Biochemist: An isoleucine sits in a surface loop of bacterial pyridoxal phosphate homeostasis protein, a hydrophobic side chain with glutamates nearby. That surface is the target site for a helical minibinder of 64 residues.

The target sequence is: MSVADNLARIKETIGNRPVKLIAVTKSAKPAQIEEAYSSGVTEFGESRVQDVLAKMKVLPPPVVNNSKWHFIGHLQTNKVKQAIGKFALIHSVDSLRLAQEISKVATSRELIQPVLLQVKVMEDADKTGFTPDELRAQFAQIKNLPGLTIEGLMTITPLTEDKQVWQKCFDGLRDLRDELEKTFDVNLRELSMGMSTDWQDAIKCGATMVRIGSAIFKE

The starting binder is: SIRRRLYVSAFSLLRQFRRGESPEGLQREFDRLAARFSPADQARFKRLYQRLMRRARRQLARLQ

This is the structural model for those sequences.
């Protein structure tokens, strides 16, 4: 199945629901990215700063310049200077220290960096993110940092075949978002959750962004 | 530094805009913050504020 065929199927399944498809390009060849763009995709997700920079050099300027690039992988504090100004949204802010570094760099460059806060909803030693309790305790401080705007939350589900774990994770993120909105009187519209295996379940639980790679690009 | 103080002040207005502050309320707060700077720095403050607000409004329009 071509990239275009895979996208048509995914878009038909999404229908008219207000969900943004983020095409994850970590394993996509430049020609496949161009095919996705020609099929109407303008939101691309990358996990490594150097990989997106390399792709931007070889992709046609319209593809690069008319698309929004999302950073969805782990962002080390020492890589923040390379990332700020390159991404429409950084999904993976997983600590107060990282938020503070983003604030510092964005402020020094007089930029606005939209972010999502990454939450470790389930106890999973292999995932990064704020615990819900850490985020409750630190949200006021993060909210008041200059240079960044918090647009919502992100989570990565545990690697499992148990759909009940997926649903508990997705519901947990949505419920935490709703709690923070009420507690702090803020608008946290975005729920970035759901990937190639579980994105349909994520949508049922209120995802506003899904991050799909292999279901698009694996031929 | 003066550059950082200008940015932080301008960003605080952006934050109020995102909370739904009225145009009149934003103007009052702009005037209050601007009064803390020299005339030359007030011009810099205004240009910076206008640039940040243009970006914020474009971002808001795209989220419809």
């Amino acid at each position: 199945m071509s990239v275009a065929d895979n996208l048509a199927r995914i878009k038909e399944t999404i229908g008219n629901r207000p969900v943004k498809l983020i095409a994850v390009t970590k394993s996509a060849k430049p020609a496949q990215i161009e095919e996705a763009y020609s099929s109407g995709v303008t939101e691309f997700g990358e996990s490594r700063v150097q990989d997106v920079l390399a792709k931007m050099k070889v992709l046609p300027p319209p593809v690069v310049n008319n698309s929004k690039w999302h950073f969805i992988g782990h962002l080390q504090t020492n890589k923040v200077k390379q990332a700020i100004g390159k991404f429409a949204l950084i999904h993976s802010v997983d600590s107060l220290r990282l938020a503070q570094e983003i604030s510092k760099v964005a402020t020094s460059r007089e930029l606005i960096q939209p972010v999502l806060l990454q939450v470790k909803v389930m106890e999973d030693a292999d995932k990064t993110g704020f615990t819900p309790d850490e985020l409750r305790a630190q949200f006021a401080q993060i909210k008041n940092l200059p240079g960044l705007t918090i647009e919502g939350l992100m989570t990565i589900t545990p690697l499992t075949e148990d759909k009940q774990v997926w649903q508990k994770c997705f519901d947990g993120l949505r419920d935490l978002r709703d709690e923070l909105e009420k507690t702090f009187d803020v608008n946290l519209r975005e729920l970035s959750m759901g990937m190639s295996t579980d994105w349909q379940d994520a949508i049922k639980c209120g995802a506003t962004m899904v991050r799909i790679g292999s279901a698009i690009f694996k031929e | 530094s003066i550059r950082r103080r200008l940015y932080v002040s301008a960003f605080s207005l952006l934050r109020q805009f995102r909370r739904g502050e009225s145009p009149e309320g934003l103007q009052r707060e702009f005037d209050r913050l601007a009064a803390r700077f020299s005339p030359a720095d007030q011009a810099r403050f205004k240009r910076l504020y206008q640039r940040l607000m243009r970006r914020a409004r474009r971002q808001l329009a795209r989220l419809q």

What kind of evidence do we have about the pair?

Structural biologist: Every structure and every effect on binding discussed here is inferred by computation, not measured. Each step makes a mutation in the parent sequence, meaning the best design so far, and is judged against it.

Biochemist: Then take R15->Y, in the binder's first helix. What happens?

Structural biologist: It is predicted to bind far worse. In the parent sequence, R15 hydrogen-bonds to the backbone of target N144 and L145 and lies against N144. The tyrosine variant has no reliable docked structure, so its contacts are unknown. Arginine can offer several hydrogen bonds to backbone carbonyls from the end of a flexible chain, which a rigid ring with one hydroxyl probably cannot imitate.

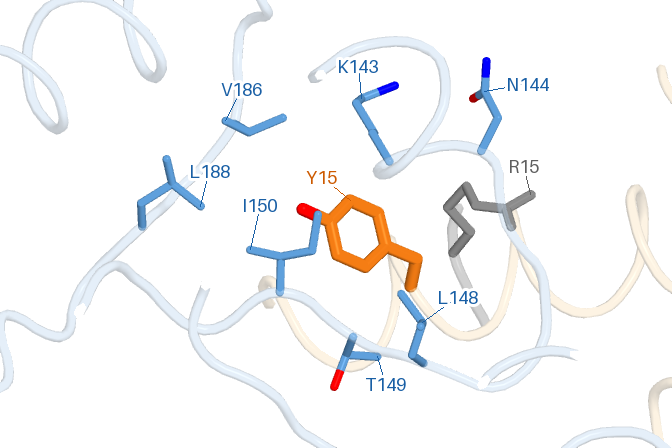
Binder R15->Y near target K143, N144 and L148, with the old side chain in gray, the new one in orange and target residues in blue. In every panel, a dashed line is a polar contact in that particular model; the description keeps to bonds found in a majority of the models.

Biochemist: What about R3->K, near the beginning of that helix?

Structural biologist: That is predicted to be neutral. R3 forms a salt bridge with target E110, whereas lysine rests against E110 and hydrogen-bonds to the backbone of target S108. Elsewhere, the backbone of binder L63 gains a hydrogen bond to target R189, and binder R19 is no longer close to the like charge of target K143. These changes seem to balance out, and the parent sequence keeps R3.

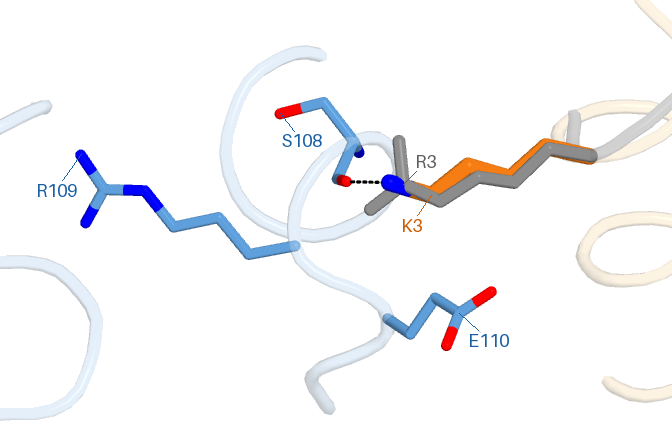
Binder R3->K beside target S108, R109 and E110.

Biochemist: And L48->P, in the third helix?

Structural biologist: It comes out far behind in the prediction. L48 lies against target E110, and with proline there the binder cannot be placed with confidence. Proline lacks the amide hydrogen a helix needs, so the cost may come from distorting the helix as well as from removing the leucine.

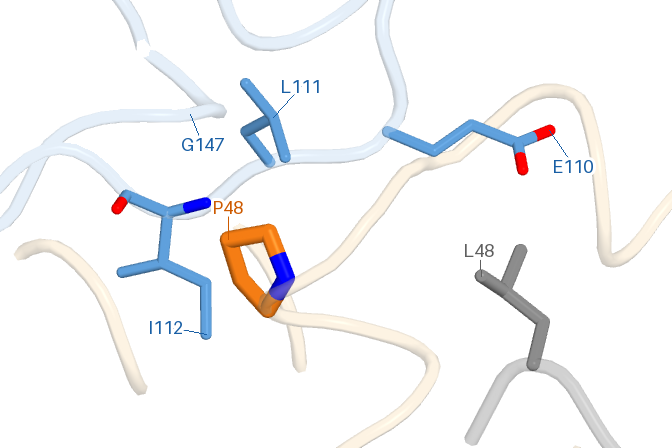
Binder L48->P overlaid beside target E110, L111 and I112.

Biochemist: Back in the first helix, how does F11->I fare?

Structural biologist: The variant is predicted to bind much more weakly. F11 nestles against target I112, P146, G147 and T149, bridging two loop segments. No dependable arrangement emerges for isoleucine. It is hydrophobic too, but shorter and branched near the backbone, so it probably cannot cover the surface that the flat ring spans.

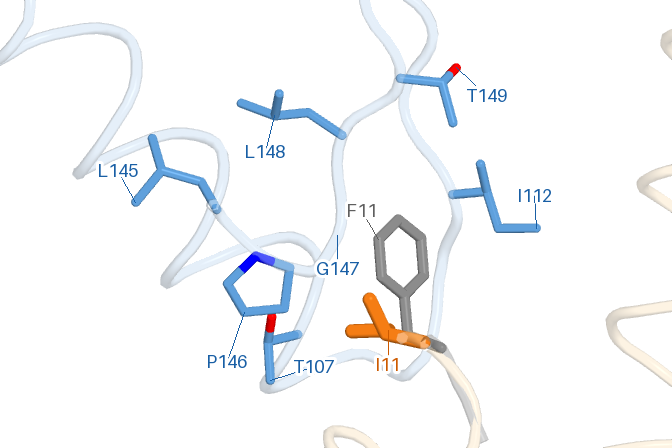
Binder F11->I overlaid among target I112, P146, G147 and T149.

Biochemist: One turn along is L14. What does L14->Q do?

Structural biologist: It is computed to be strongly unfavorable. L14 touches target I112, the loop isoleucine you mention, and the glutamine variant's position on the target is uncertain. A likely reason is that a polar amide gives up water to sit against a hydrocarbon and gets no hydrogen bond in return.

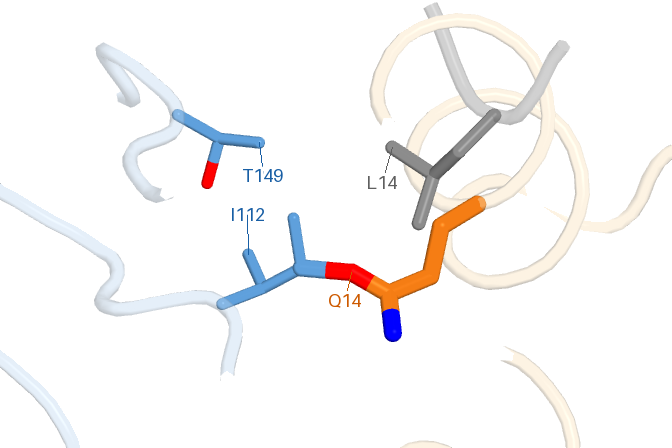
Binder L14->Q next to target I112 and T149.

Biochemist: How about R62->A, toward the end of the third helix?

Structural biologist: This one is predicted to bind better. R62 leans on target K68, which puts two positive charges close together. Alanine still touches K68 but carries no charge, so relief of repulsion is the natural reading. A62 becomes part of the parent sequence.

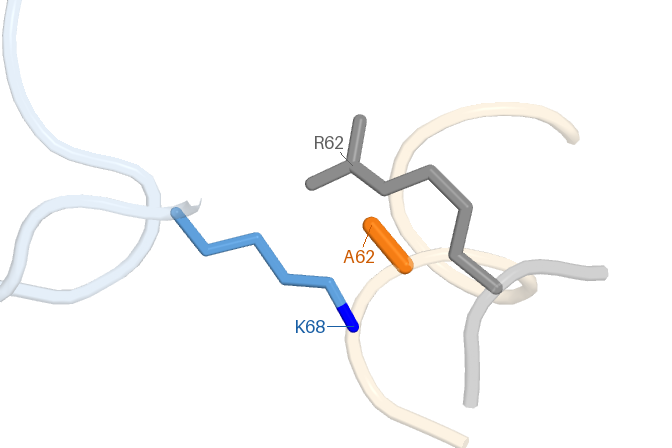
Binder R62->A overlaid beside target K68.

Biochemist: What is the effect of R18->E, in the first helix?

Structural biologist: It is predicted to be highly deleterious. R18 makes a salt bridge with target E151 and rests on T149. Glutamate loses the bridge and only grazes T149, and it presumably faces repulsion from E151. Farther away, binder R3 loses contacts it has in the current parent sequence, a hydrogen bond to the target's S108 backbone and packing against E110.

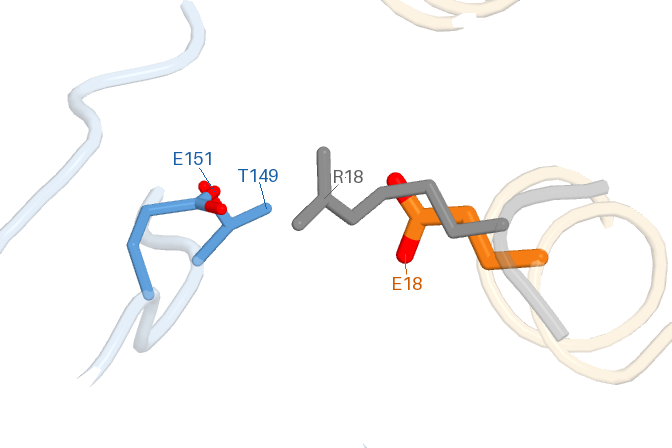
Binder R18->E with target T149 and E151.

Biochemist: And Y7->N, earlier in the same helix?

Structural biologist: The prediction puts it far behind. The tyrosine lies across target T107, E110 and G147 and hydrogen-bonds to the backbone of L111. There is no trustworthy model of the asparagine complex. Asparagine can form hydrogen bonds, but it is probably too short to reach that backbone and too small to replace the ring's packing.

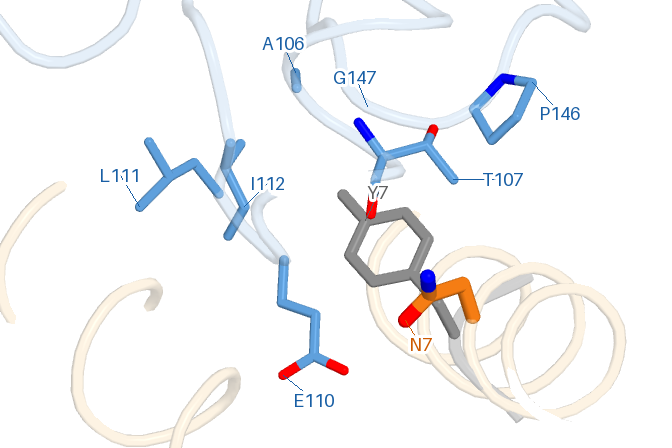
Binder Y7->N overlaid among target T107, E110, L111 and G147.

Biochemist: What happens with F11->S?

Structural biologist: It is predicted to bind far worse. The ring that covers target I112 and the loop around P146 is gone, and the resulting complex is too uncertain to interpret. Serine is small and polar, but since hydrophobic isoleucine also fares badly here, size and shape probably matter in addition to polarity.

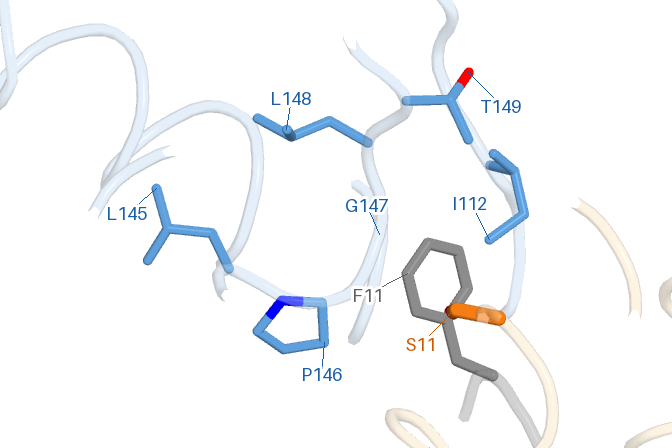
Binder F11->S facing target I112, P146, G147 and T149.

Biochemist: In the third helix, what about Q59->V?

Structural biologist: That mutation is computed to be very unfavorable. In the current parent sequence, Q59 hydrogen-bonds to the backbone of target I112 and fits against I112 and P114. The valine variant has no convincing placement. Its side chain cannot make that hydrogen bond and is also less suited to a helix, and either could contribute.

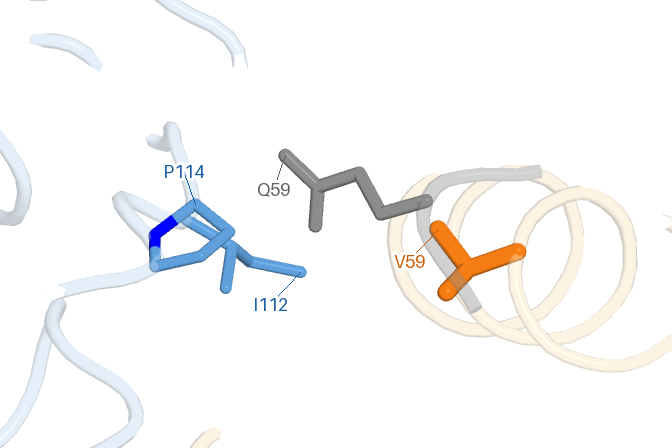
Binder Q59->V overlaid beside target I112 and P114.

Biochemist: How does R18->I compare with the parent sequence?

Structural biologist: It is predicted to bind more weakly, though the drop is smaller than with glutamate. The salt bridge to target E151 disappears, and isoleucine hardly reaches T149. Binder R15 also shifts a hydrogen bond from the backbone of target N144 to that of K143. Positive ranks above neutral at this position, and neutral above negative, as one would expect if pairing with E151 is what counts.

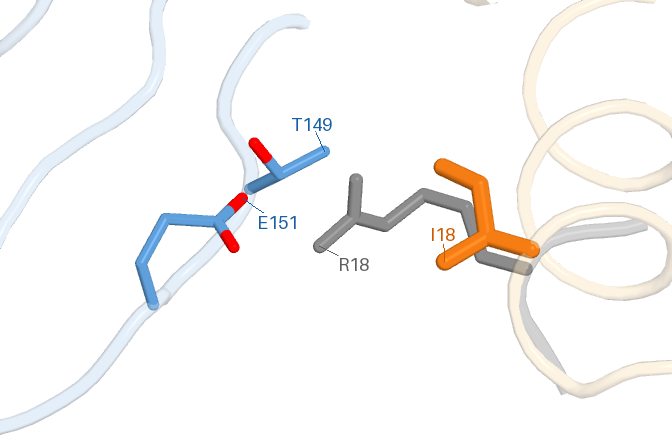
Binder R18->I near target T149 and E151.

Biochemist: And F11->I again, now that the parent sequence carries A62?

Structural biologist: Once more it comes out far behind in the prediction. The phenylalanine's contacts with target I112, P146, G147 and T149 give way to a complex that cannot be modelled reliably. Removing a repulsion at the far end of the third helix apparently does not make up for losing the ring.

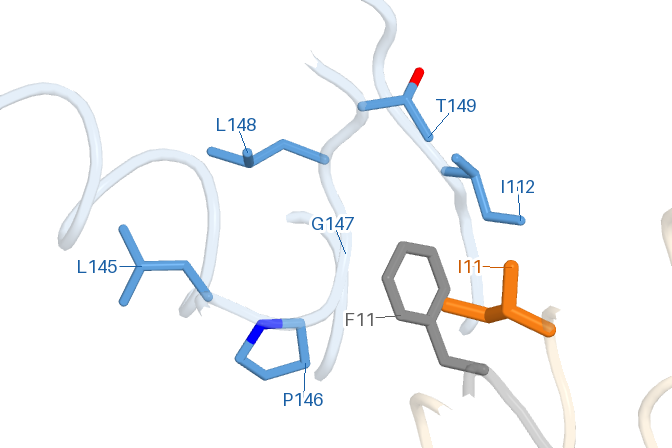
Binder F11->I with target I112, P146, G147 and T149.

Biochemist: L52->I swaps one isomer for another in the third helix. What is the result?

Structural biologist: It is predicted to be strongly deleterious. L52 sits against target I112, while the variant yields no credible binding geometry, so the contacts do not explain why so small a change costs so much. Moving the branch closer to the backbone might spoil the fit with the target or between the binder's own helices.

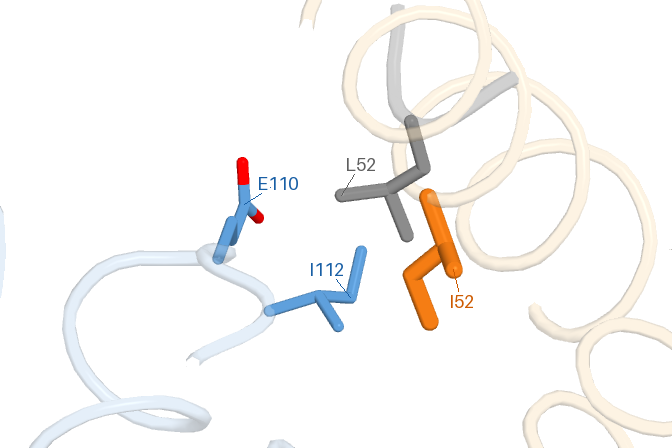
Binder L52->I beside target E110 and I112.

Biochemist: What does Q64->K do at the binder's C terminus?

Structural biologist: It comes out ahead in the prediction, and K64 is carried forward. The residue lies beyond the third helix, and glutamine and lysine alike only brush target K20. The contacts offer no explanation, and a lysine near another lysine gives no obvious electrostatic advantage.

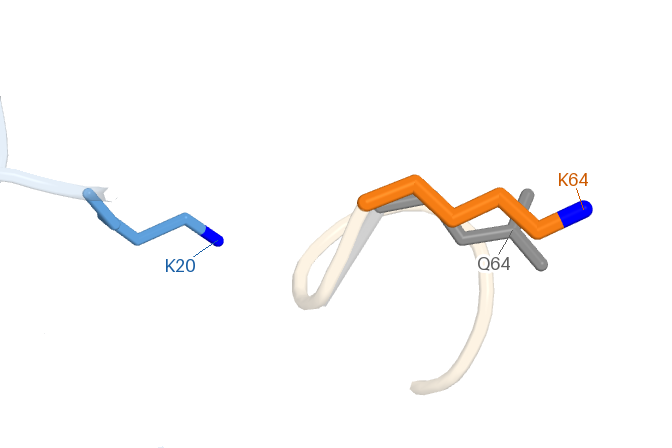
Binder Q64->K near target K20.

Biochemist: How does Y7->Q fare?

Structural biologist: It is predicted to bind much more weakly. Tyrosine supplies packing against target T107, E110 and G147 along with the hydrogen bond to the L111 backbone, and with glutamine the binder's placement is unresolved. Glutamine is longer than asparagine yet also falls far short, which suggests that an amide is no substitute for the ring and its hydroxyl.

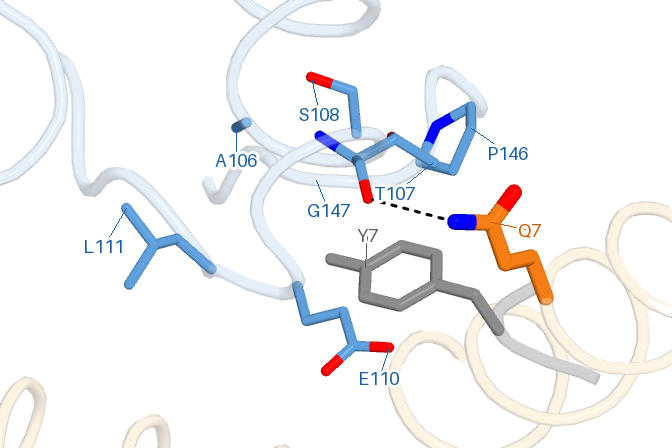
Binder Y7->Q among target T107, E110, L111 and G147.

Biochemist: And L14->I, in the first helix?

Structural biologist: That is predicted to be beneficial, so I14 joins the parent sequence. Like leucine, it rests against target I112, and the only other contact change is that binder R18 stops packing against target T149. Those contacts do not account for the gain, although a subtly better fit is possible. Together with the glutamine result, it suggests that this position needs a nonpolar side chain. The same swap is computed to be very unfavorable at binder position 52, also against I112, so a conservative mutation has to be judged position by position.

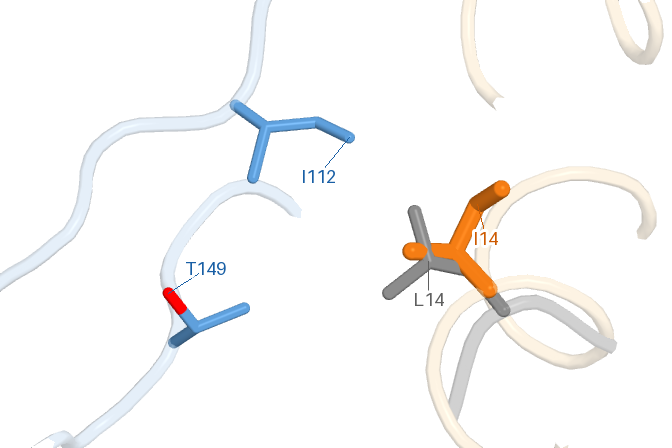
Binder L14->I next to target I112 and T149.

Biochemist: Which design is best overall?

Structural biologist: The one carrying L14->I/R62->A/Q64->K. It is predicted to bind far better than the starting design, and its interface is modelled with confidence.

Its sequence is: SIRRRLYVSAFSLIRQFRRGESPEGLQREFDRLAARFSPADQARFKRLYQRLMRRARRQLAALK

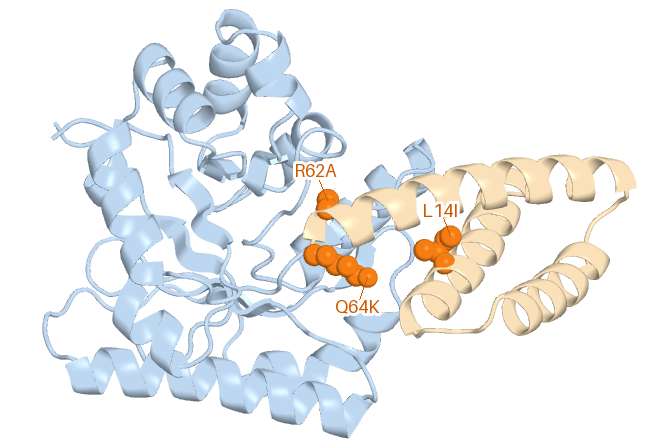
The whole final complex, with the target in pale blue, the binder in pale orange and the side chains of L14->I/R62->A/Q64->K as orange spheres.

Biochemist: So what does this target want from a binder?

Structural biologist: The predictions favor a closely fitted nonpolar cover for target I112. On the binder, that means phenylalanine at 11, reaching across to the loop from target P146 to T149, with isoleucine at 14 and leucine at 52. Around that core they favor side chains that hydrogen-bond to the target's backbone: binder Y7 to L111, R15 to N144 and L145, and Q59 to I112.

They also favor positive charge facing the target's glutamates, above all binder R18 opposite E151. Binder R3 and R51 pair with target E110, although lysine does about as well at 3 and no step probes R51. Beside target K68, a small neutral residue at binder position 62 is preferred to arginine.

What the predictions advise against is shrinking the aromatics at binder positions 7 and 11, making 14 polar, removing or reversing the charge at 18, giving up the hydrogen-bonding side chains at 15 and 59, assuming that isoleucine can stand in for leucine at 52, and putting proline into the helix at 48.